Mutating a nanobody against a redox disulfide domain

The binder covers a mostly helical surface on a hybrid cluster protein-associated redox disulfide domain from Oscillospiraceae. A run of acidic side chains lies along this surface, next to a hydrophobic patch of leucine and phenylalanine. Every structure here is a model, and each effect on binding is judged from how favorable the predicted interface looks, with nothing measured.

Target: MDFKVTEDTIIGDIMDADETTAEYFLEMGMHCLFCPSSRGETVAQACEVHGVDPKELIAKLNAHFAG

Starting nanobody: EVQLQASGGGLVQAGGSLRLSCAASGRLSDFLFIAWFRQAPGKEREFVTAIVLRNGVTSYTDSVKGRFTISRDNAKNTVYLEMNSLKPEDTAVYYCATLGRDSRRRGGGFMEYLYWGQGTQVTVSS

A model of the two together, with the target as the first chain:
Amino acid sequence: MDFKVTEDTIIGDIMDADETTAEYFLEMGMHCLFCPSSRGETVAQACEVHGVDPKELIAKLNAHFAG
Amino acid sequence: EVQLQASGGGLVQAGGSLRLSCAASGRLSDFLFIAWFRQAPGKEREFVTAIVLRNGVTSYTDSVKGRFTISRDNAKNTVYLEMNSLKPEDTAVYYCATLGRDSRRRGGGFMEYLYWGQGTQVTVSS
Repeated sequence: MDFKVTEDTIIGDIMDADETTAEYFLEMGMHCLFCPSSRGETVAQACEVHGVDPKELIAKLNAHFAG
Repeated sequence: EVQLQASGGGLVQAGGSLRLSCAASGRLSDFLFIAWFRQAPGKEREFVTAIVLRNGVTSYTDSVKGRFTISRDNAKNTVYLEMNSLKPEDTAVYYCATLGRDSRRRGGGFMEYLYWGQGTQVTVSS
């Protein structure tokens, strides 16, 4: 897989690429993936709302997509 | 196929406690997470809490932090939601939901990937 996540990637696009990424969001305490109003947020925006370091989430997601 | 059974709802006075159960038809390790949602009359379904089954990490929506506790019993293939200090605004039908580790769906953006249990009614009177 070569889907790459950055701070500017839209949350909804990540979920659309692979719904199993949901567990990594939940590990970070982020439940915005289940809220329609939040699916249009970037990784950076969602992380700011939840007080999460986006670098940590990005690392988990990119490790997942690298396989 | 995935089957989830939510139970334990009831009528309770404000300040009271309830424990909900979500029994799974298979081993909990076959699922990515178990999440609880609730839906009050006339409102959209909202996230309450979840547990990631790989490592046991939990998350809670802000309105329930400190009052609700999610836990699991792998031997019984059951996830529990302990609800303490209940308030009238907690009144809702509570549902548990999951996504399997072997999901084959890719793309599309549909919430249809979640498997939902039957709901259980929680009513908190003042």

Residues are numbered sequentially along each chain, without an antibody numbering scheme. At the start, the nanobody's CDR2 faces target E23, L26 and E27, its CDR3 reaches target E19 and F34, and CDR1 and two framework phenylalanines also meet the hydrophobic patch. Mutations are always in the binder, and each mutant is built on and compared with the working design, the best one so far.

Y113->H changes a CDR3 tyrosine that rests against target E19. The modelled interface improves. Histidine keeps that contact and adds a hydrogen bond to E19, while binder F110 picks up contact with E19 and binder L114 loses its contact with target F34. The shorter ring probably puts a donor where the carboxylate can use it. H113 enters the working design.

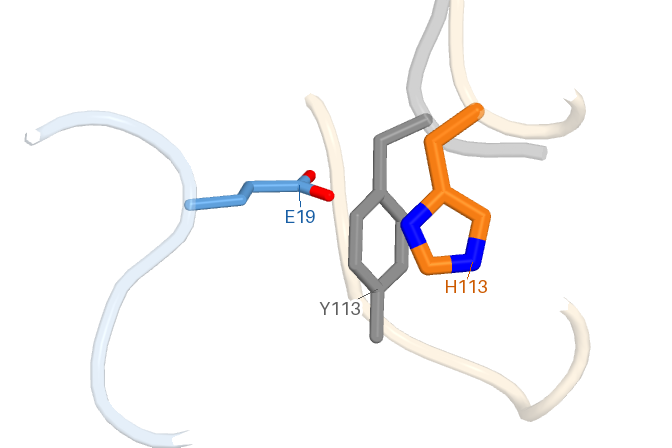
Y113->H beside target E19, with the old side chain in gray, the new one in orange and target residues in blue. These views use one predicted model apiece and draw its polar contacts as dashes; the discussion ignores those that don't recur across predictions.

A50->L + F110->Y enlarges two residues: A50 in CDR2 touches target L26, and F110 in CDR3 lies against target M15, E19, A22, L33 and F34. Predicted affinity falls sharply. The model no longer places the binder with confidence, so there are no new contacts to read. Leucine could crowd L26, or the tyrosine hydroxyl could be unwelcome in a largely nonpolar site, but the pair cannot be separated. Neither is kept.

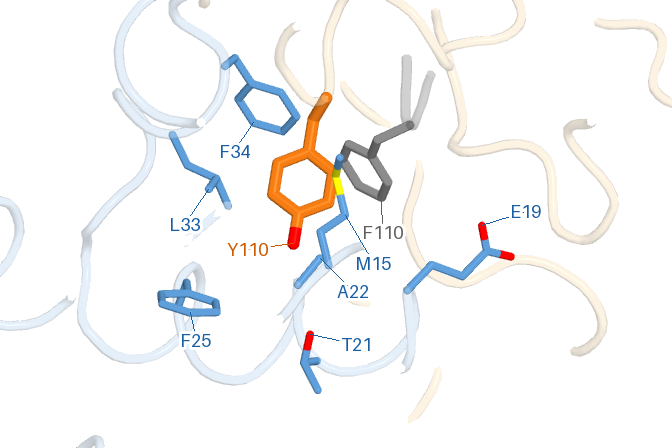
F110->Y with target M15, E19, T21, A22, F25, L33 and F34.

F110->I replaces the same ring, which spans target M15, E19, A22, L33 and F34, with a branched aliphatic side chain. Predicted affinity is essentially unchanged. Isoleucine holds on to L33 and F34 but no longer reaches the others, and the contacts do not explain why this costs so little. The working design keeps F110.

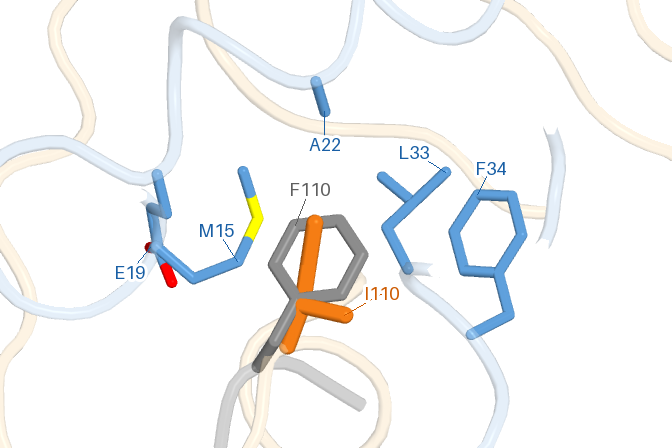
F110->I among target M15, E19, A22, L33 and F34.

F110->L + H113->F alters that ring together with the histidine that hydrogen-bonds to target E19. The modelled interaction gets weaker. L110 touches A22, L33 and F34 but misses M15 and E19, and F113 leans on E19 with no donor to offer. A new hydrogen bond from the binder R105 backbone to E19 and restored contact between binder L114 and target F34 apparently do not compensate. Either mutation could be responsible, and both are dropped.

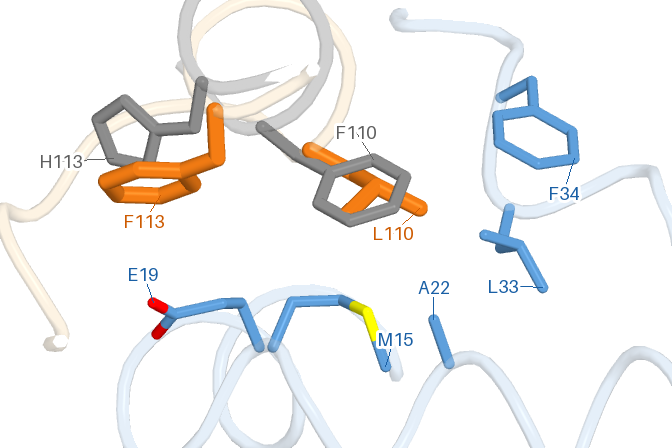
F110->L + H113->F with target M15, E19, A22, L33 and F34.

F33->V shrinks a CDR1 phenylalanine that sits against target L26 and F34. This is predicted to destabilize the complex. No reliable binding position emerges, perhaps because valine is too short to fill the space between those hydrophobic side chains. F33 stays.

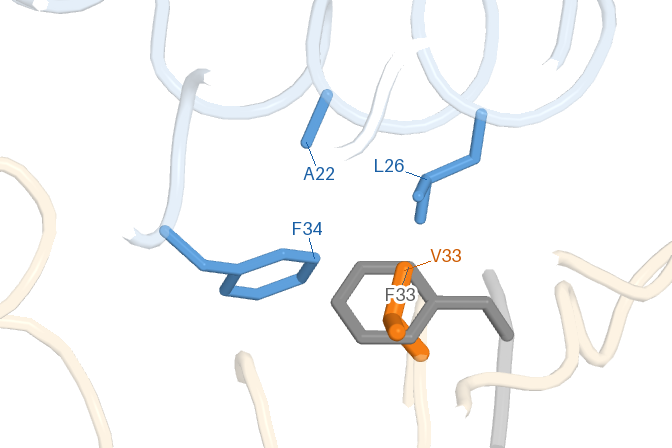
F33->V near target A22, L26 and F34.

F33->A cuts the same contact with target L26 and F34 back to a methyl group. The modelled interface deteriorates greatly, and the binder's placement is again uncertain. Alanine costs more than valine, which suggests that the position depends on hydrophobic bulk. The mutant is set aside.

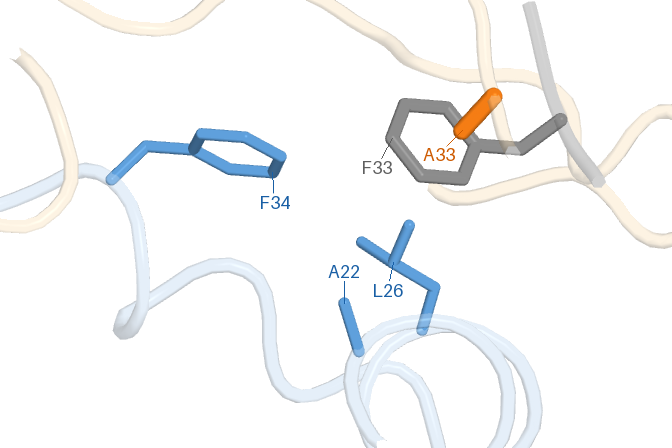
F33->A near target A22, L26 and F34.

V57->T puts a hydroxyl on a CDR2 residue that touches target E27. The modelled interaction is about as strong as before. Threonine has nearly the shape of valine and makes the same contact without gaining a hydrogen bond, so the added polarity seems to matter little. V57 remains.

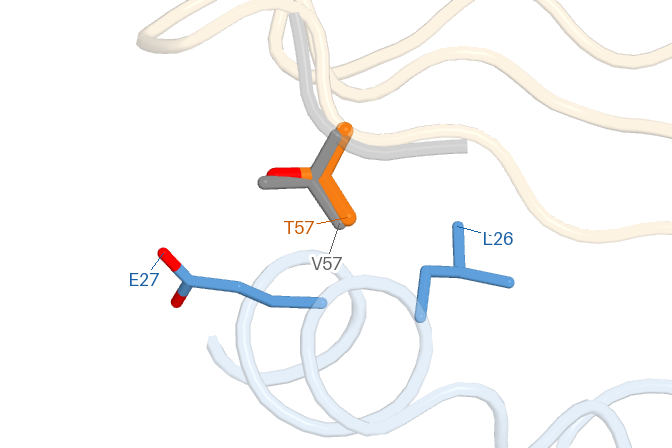
V57->T beside target L26 and E27.

L99->M lengthens a CDR3 side chain lying against target E19. No appreciable change in affinity is expected. Methionine also lies against E19, and one flexible nonpolar residue probably serves as well as the other. L99 is retained.

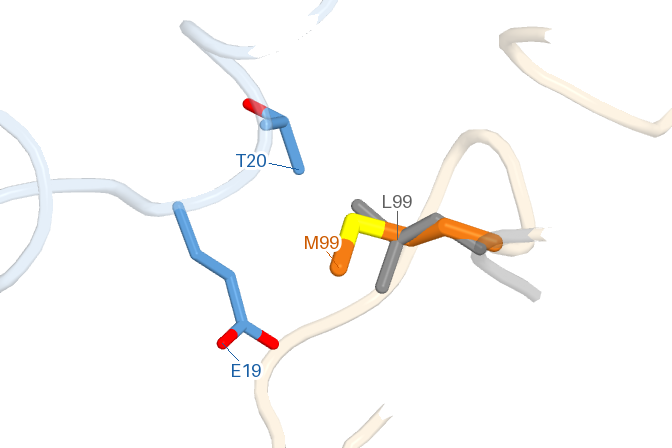
L99->M beside target E19 and T20.

L99->H + M111->Q makes two CDR3 residues polar, the first in contact with target E19 and the second with target F34. Predicted affinity holds steady. H99 hydrogen-bonds to E19, and Q111 stays against F34 while hydrogen-bonding to its backbone. Binder R54 gains packing with target E23 and binder L114 with F34, but binder S103 loses its hydrogen bond to E19. The new bonds may merely offset that loss and the cost of taking polar groups out of water. The pair is not carried forward.

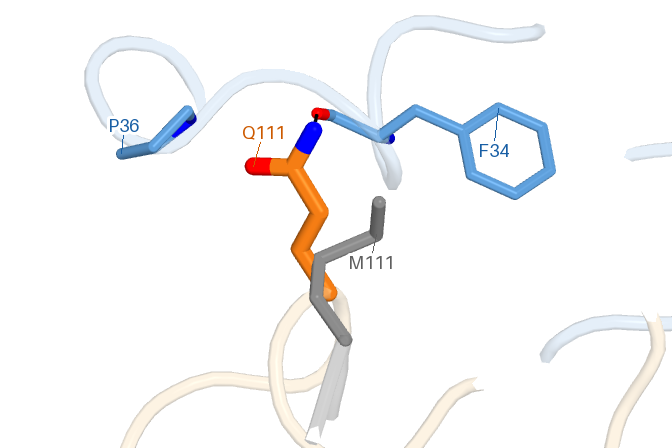
M111->Q with target F34 and P36.

F33->M + R54->K changes the CDR1 ring on target L26 and F34 and the CDR2 arginine that forms salt bridges with target E23 and E27. The combination is expected to reduce affinity, and it yields no dependable model of the complex. Methionine lacks the flat ring, and lysine keeps the charge but is less suited to spanning two carboxylates. The other F33 mutants make the first explanation plausible, but R54->K is not tested alone. The working design is unchanged.

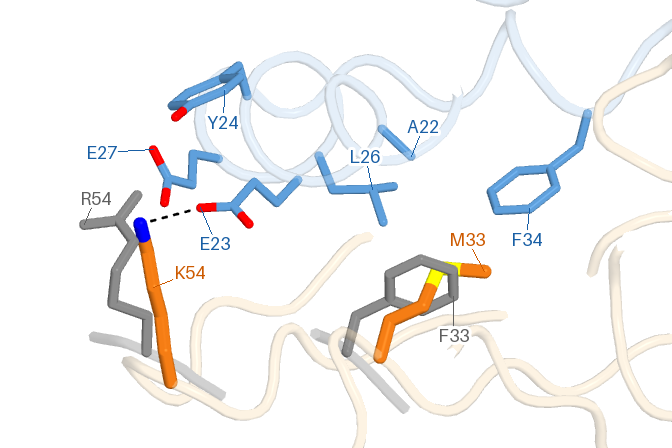
F33->M + R54->K with target A22, E23, Y24, L26, E27 and F34.

V52->R brings a long, positive side chain to a CDR2 position that contacts target L26 and E27. The modelled interaction weakens, and the binder has no well-defined position on the target. Although the charge complements the nearby glutamates, arginine may be too large for a spot so close to L26, or may repel binder R54. V52 is kept.

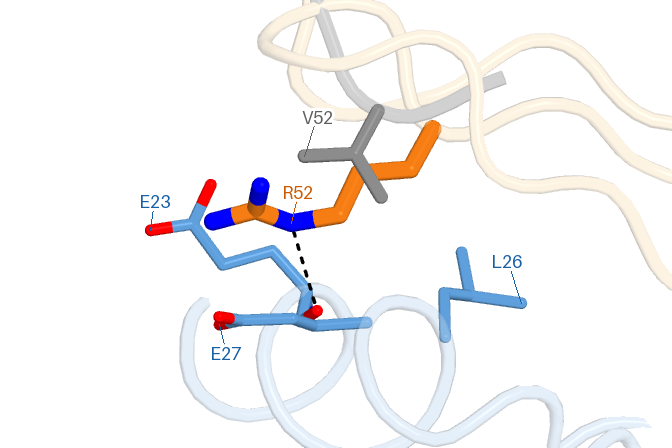
V52->R near target E23, L26 and E27.

R105->A removes a CDR3 arginine side chain that only grazes target E19. The modelled interface is neither better nor worse. Alanine brushes target D16 and A17, and neighboring binder R106 forms a salt bridge with E19. This arginine-rich loop can apparently supply the charge from another position. R105 stays in the working design.

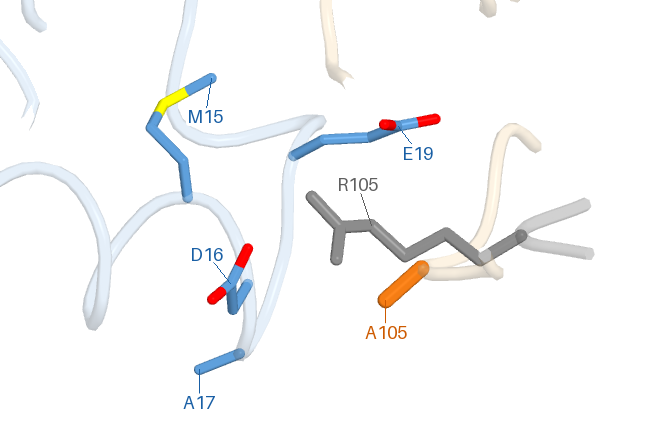
R105->A with target M15, D16, A17 and E19.

L32->A + G109->D trims a CDR1 leucine that lies on target T20 and E23 and replaces a CDR3 glycine with no consistent target contact. Predicted affinity rises substantially. The new residues hardly meet the target, with A32 just reaching E23 and D109 just reaching P36. The gains appear elsewhere: binder V52 now touches E23, and binder R104 settles against target D18 in a salt bridge. Removing the leucine may let the binder sit differently, or the aspartate may help organize the basic CDR3 loop. Neither can be credited alone, and both join the working design.

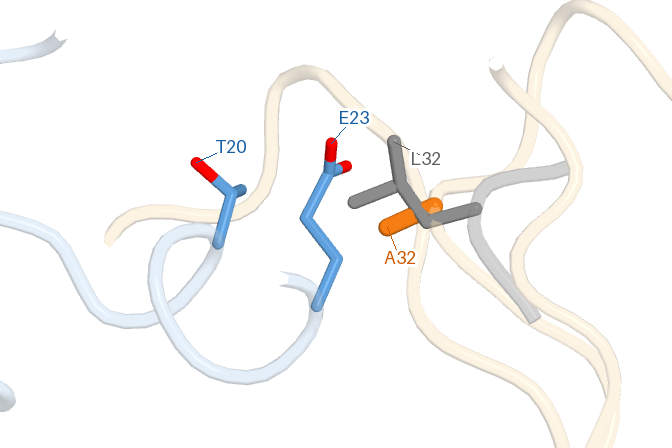
L32->A beside target T20 and E23.

G100->P constrains a CDR3 residue that has only marginal contact with target T20. The mutation is predicted to stabilize the complex. Proline has the same marginal contact, so the contacts offer no explanation. A reasonable inference is that swapping flexible glycine for rigid proline holds the loop nearer its bound shape. P100 is adopted.

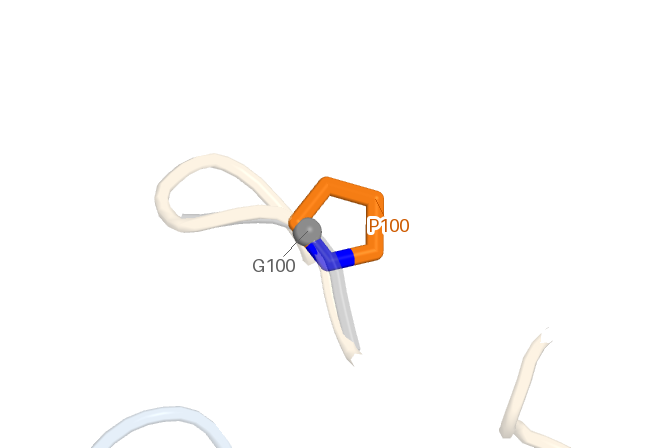
G100->P, with no target residue close enough to be drawn.

F110->L + H113->G reduces the ring that covers target M15, E19, A22, L33 and F34 and removes the side chain that hydrogen-bonds to E19. The modelled interface deteriorates markedly. L110 retains only L33 and F34, and G113 scarcely reaches E19. Binder R104 leaves target D18, and binder R105 trades a backbone hydrogen bond to E19 for a salt bridge, while binder A32 and F33 move against target E23. CDR3 seems to lose its seating on the acidic residues. Both mutations are discarded.

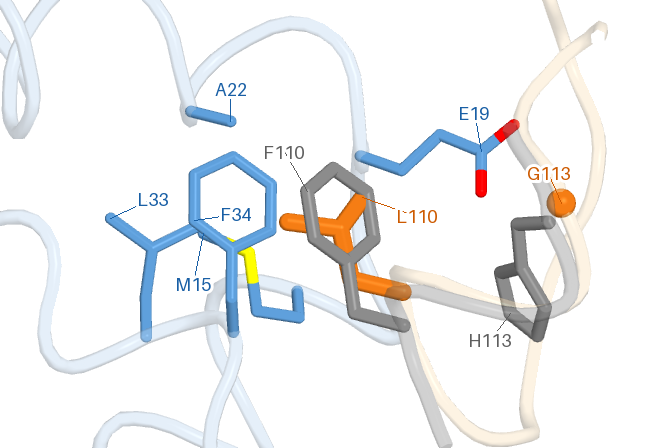
F110->L + H113->G with target M15, E19, A22, L33 and F34.

F110->L alone changes the ring on target M15, E19, A22, L33 and F34 while leaving H113 in place. Predicted affinity falls. Leucine touches E19, L33 and F34 but misses M15 and A22. Binder G108 gains a backbone hydrogen bond to target R39, and binder R104 loses its packing on target D18. Leucine probably fits this site less well than phenylalanine, although reduced reach cannot be the whole reason, since isoleucine was tolerated in an earlier working design. The loss is smaller than with H113->G included, which supports a contribution from the histidine. F110 is kept.

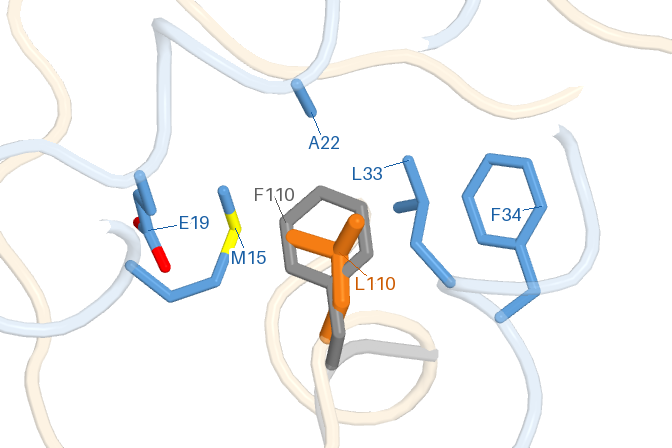
F110->L among target M15, E19, A22, L33 and F34.

The best design overall carries L32->A + G100->P + G109->D + Y113->H. Its modelled interface is confident and far better than that of the starting nanobody.

Final design: EVQLQASGGGLVQAGGSLRLSCAASGRLSDFAFIAWFRQAPGKEREFVTAIVLRNGVTSYTDSVKGRFTISRDNAKNTVYLEMNSLKPEDTAVYYCATLPRDSRRRGGDFMEHLYWGQGTQVTVSS

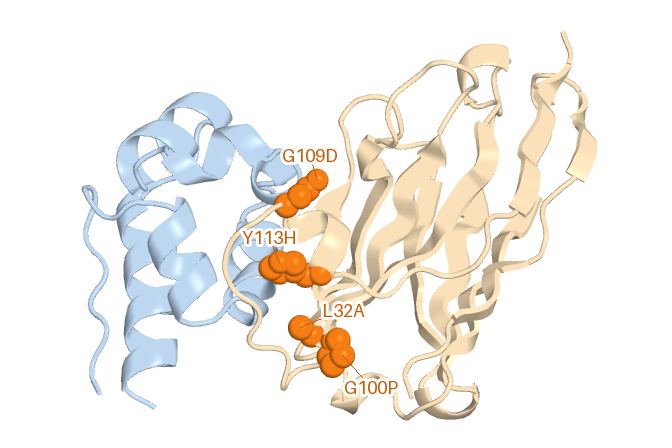
The whole final complex, with the target in pale blue, the binder in pale orange and the side chains that differ from the start as orange spheres.

The predictions favor a binder that covers the target's hydrophobic patch with aromatic rings. Binder F33 on target L26 fares better than any replacement tried, and F110 spans target M15, E19, A22, L33 and F34, with isoleucine its only tolerated substitute among those tried. Framework F37 and F47, which were never mutated, join M111 and L114 around target F34.

On the acidic side, the models favor donors and positive charges in the right places: binder H113 and S103 at target E19, R54 at E23 and E27, N55 at E27, R101 at E23 and R104 at D18. Of these, H113 has the most direct support. Proline at binder position 100 and the pairing of A32 with D109 are also favored, probably through loop shape or fit, while positions 57, 99, 105 and 111 accept the changes tried with little predicted effect. The predictions argue against shrinking F33, putting leucine at 110, removing the donor at 113, placing arginine at 52, or enlarging 50 and 110 together.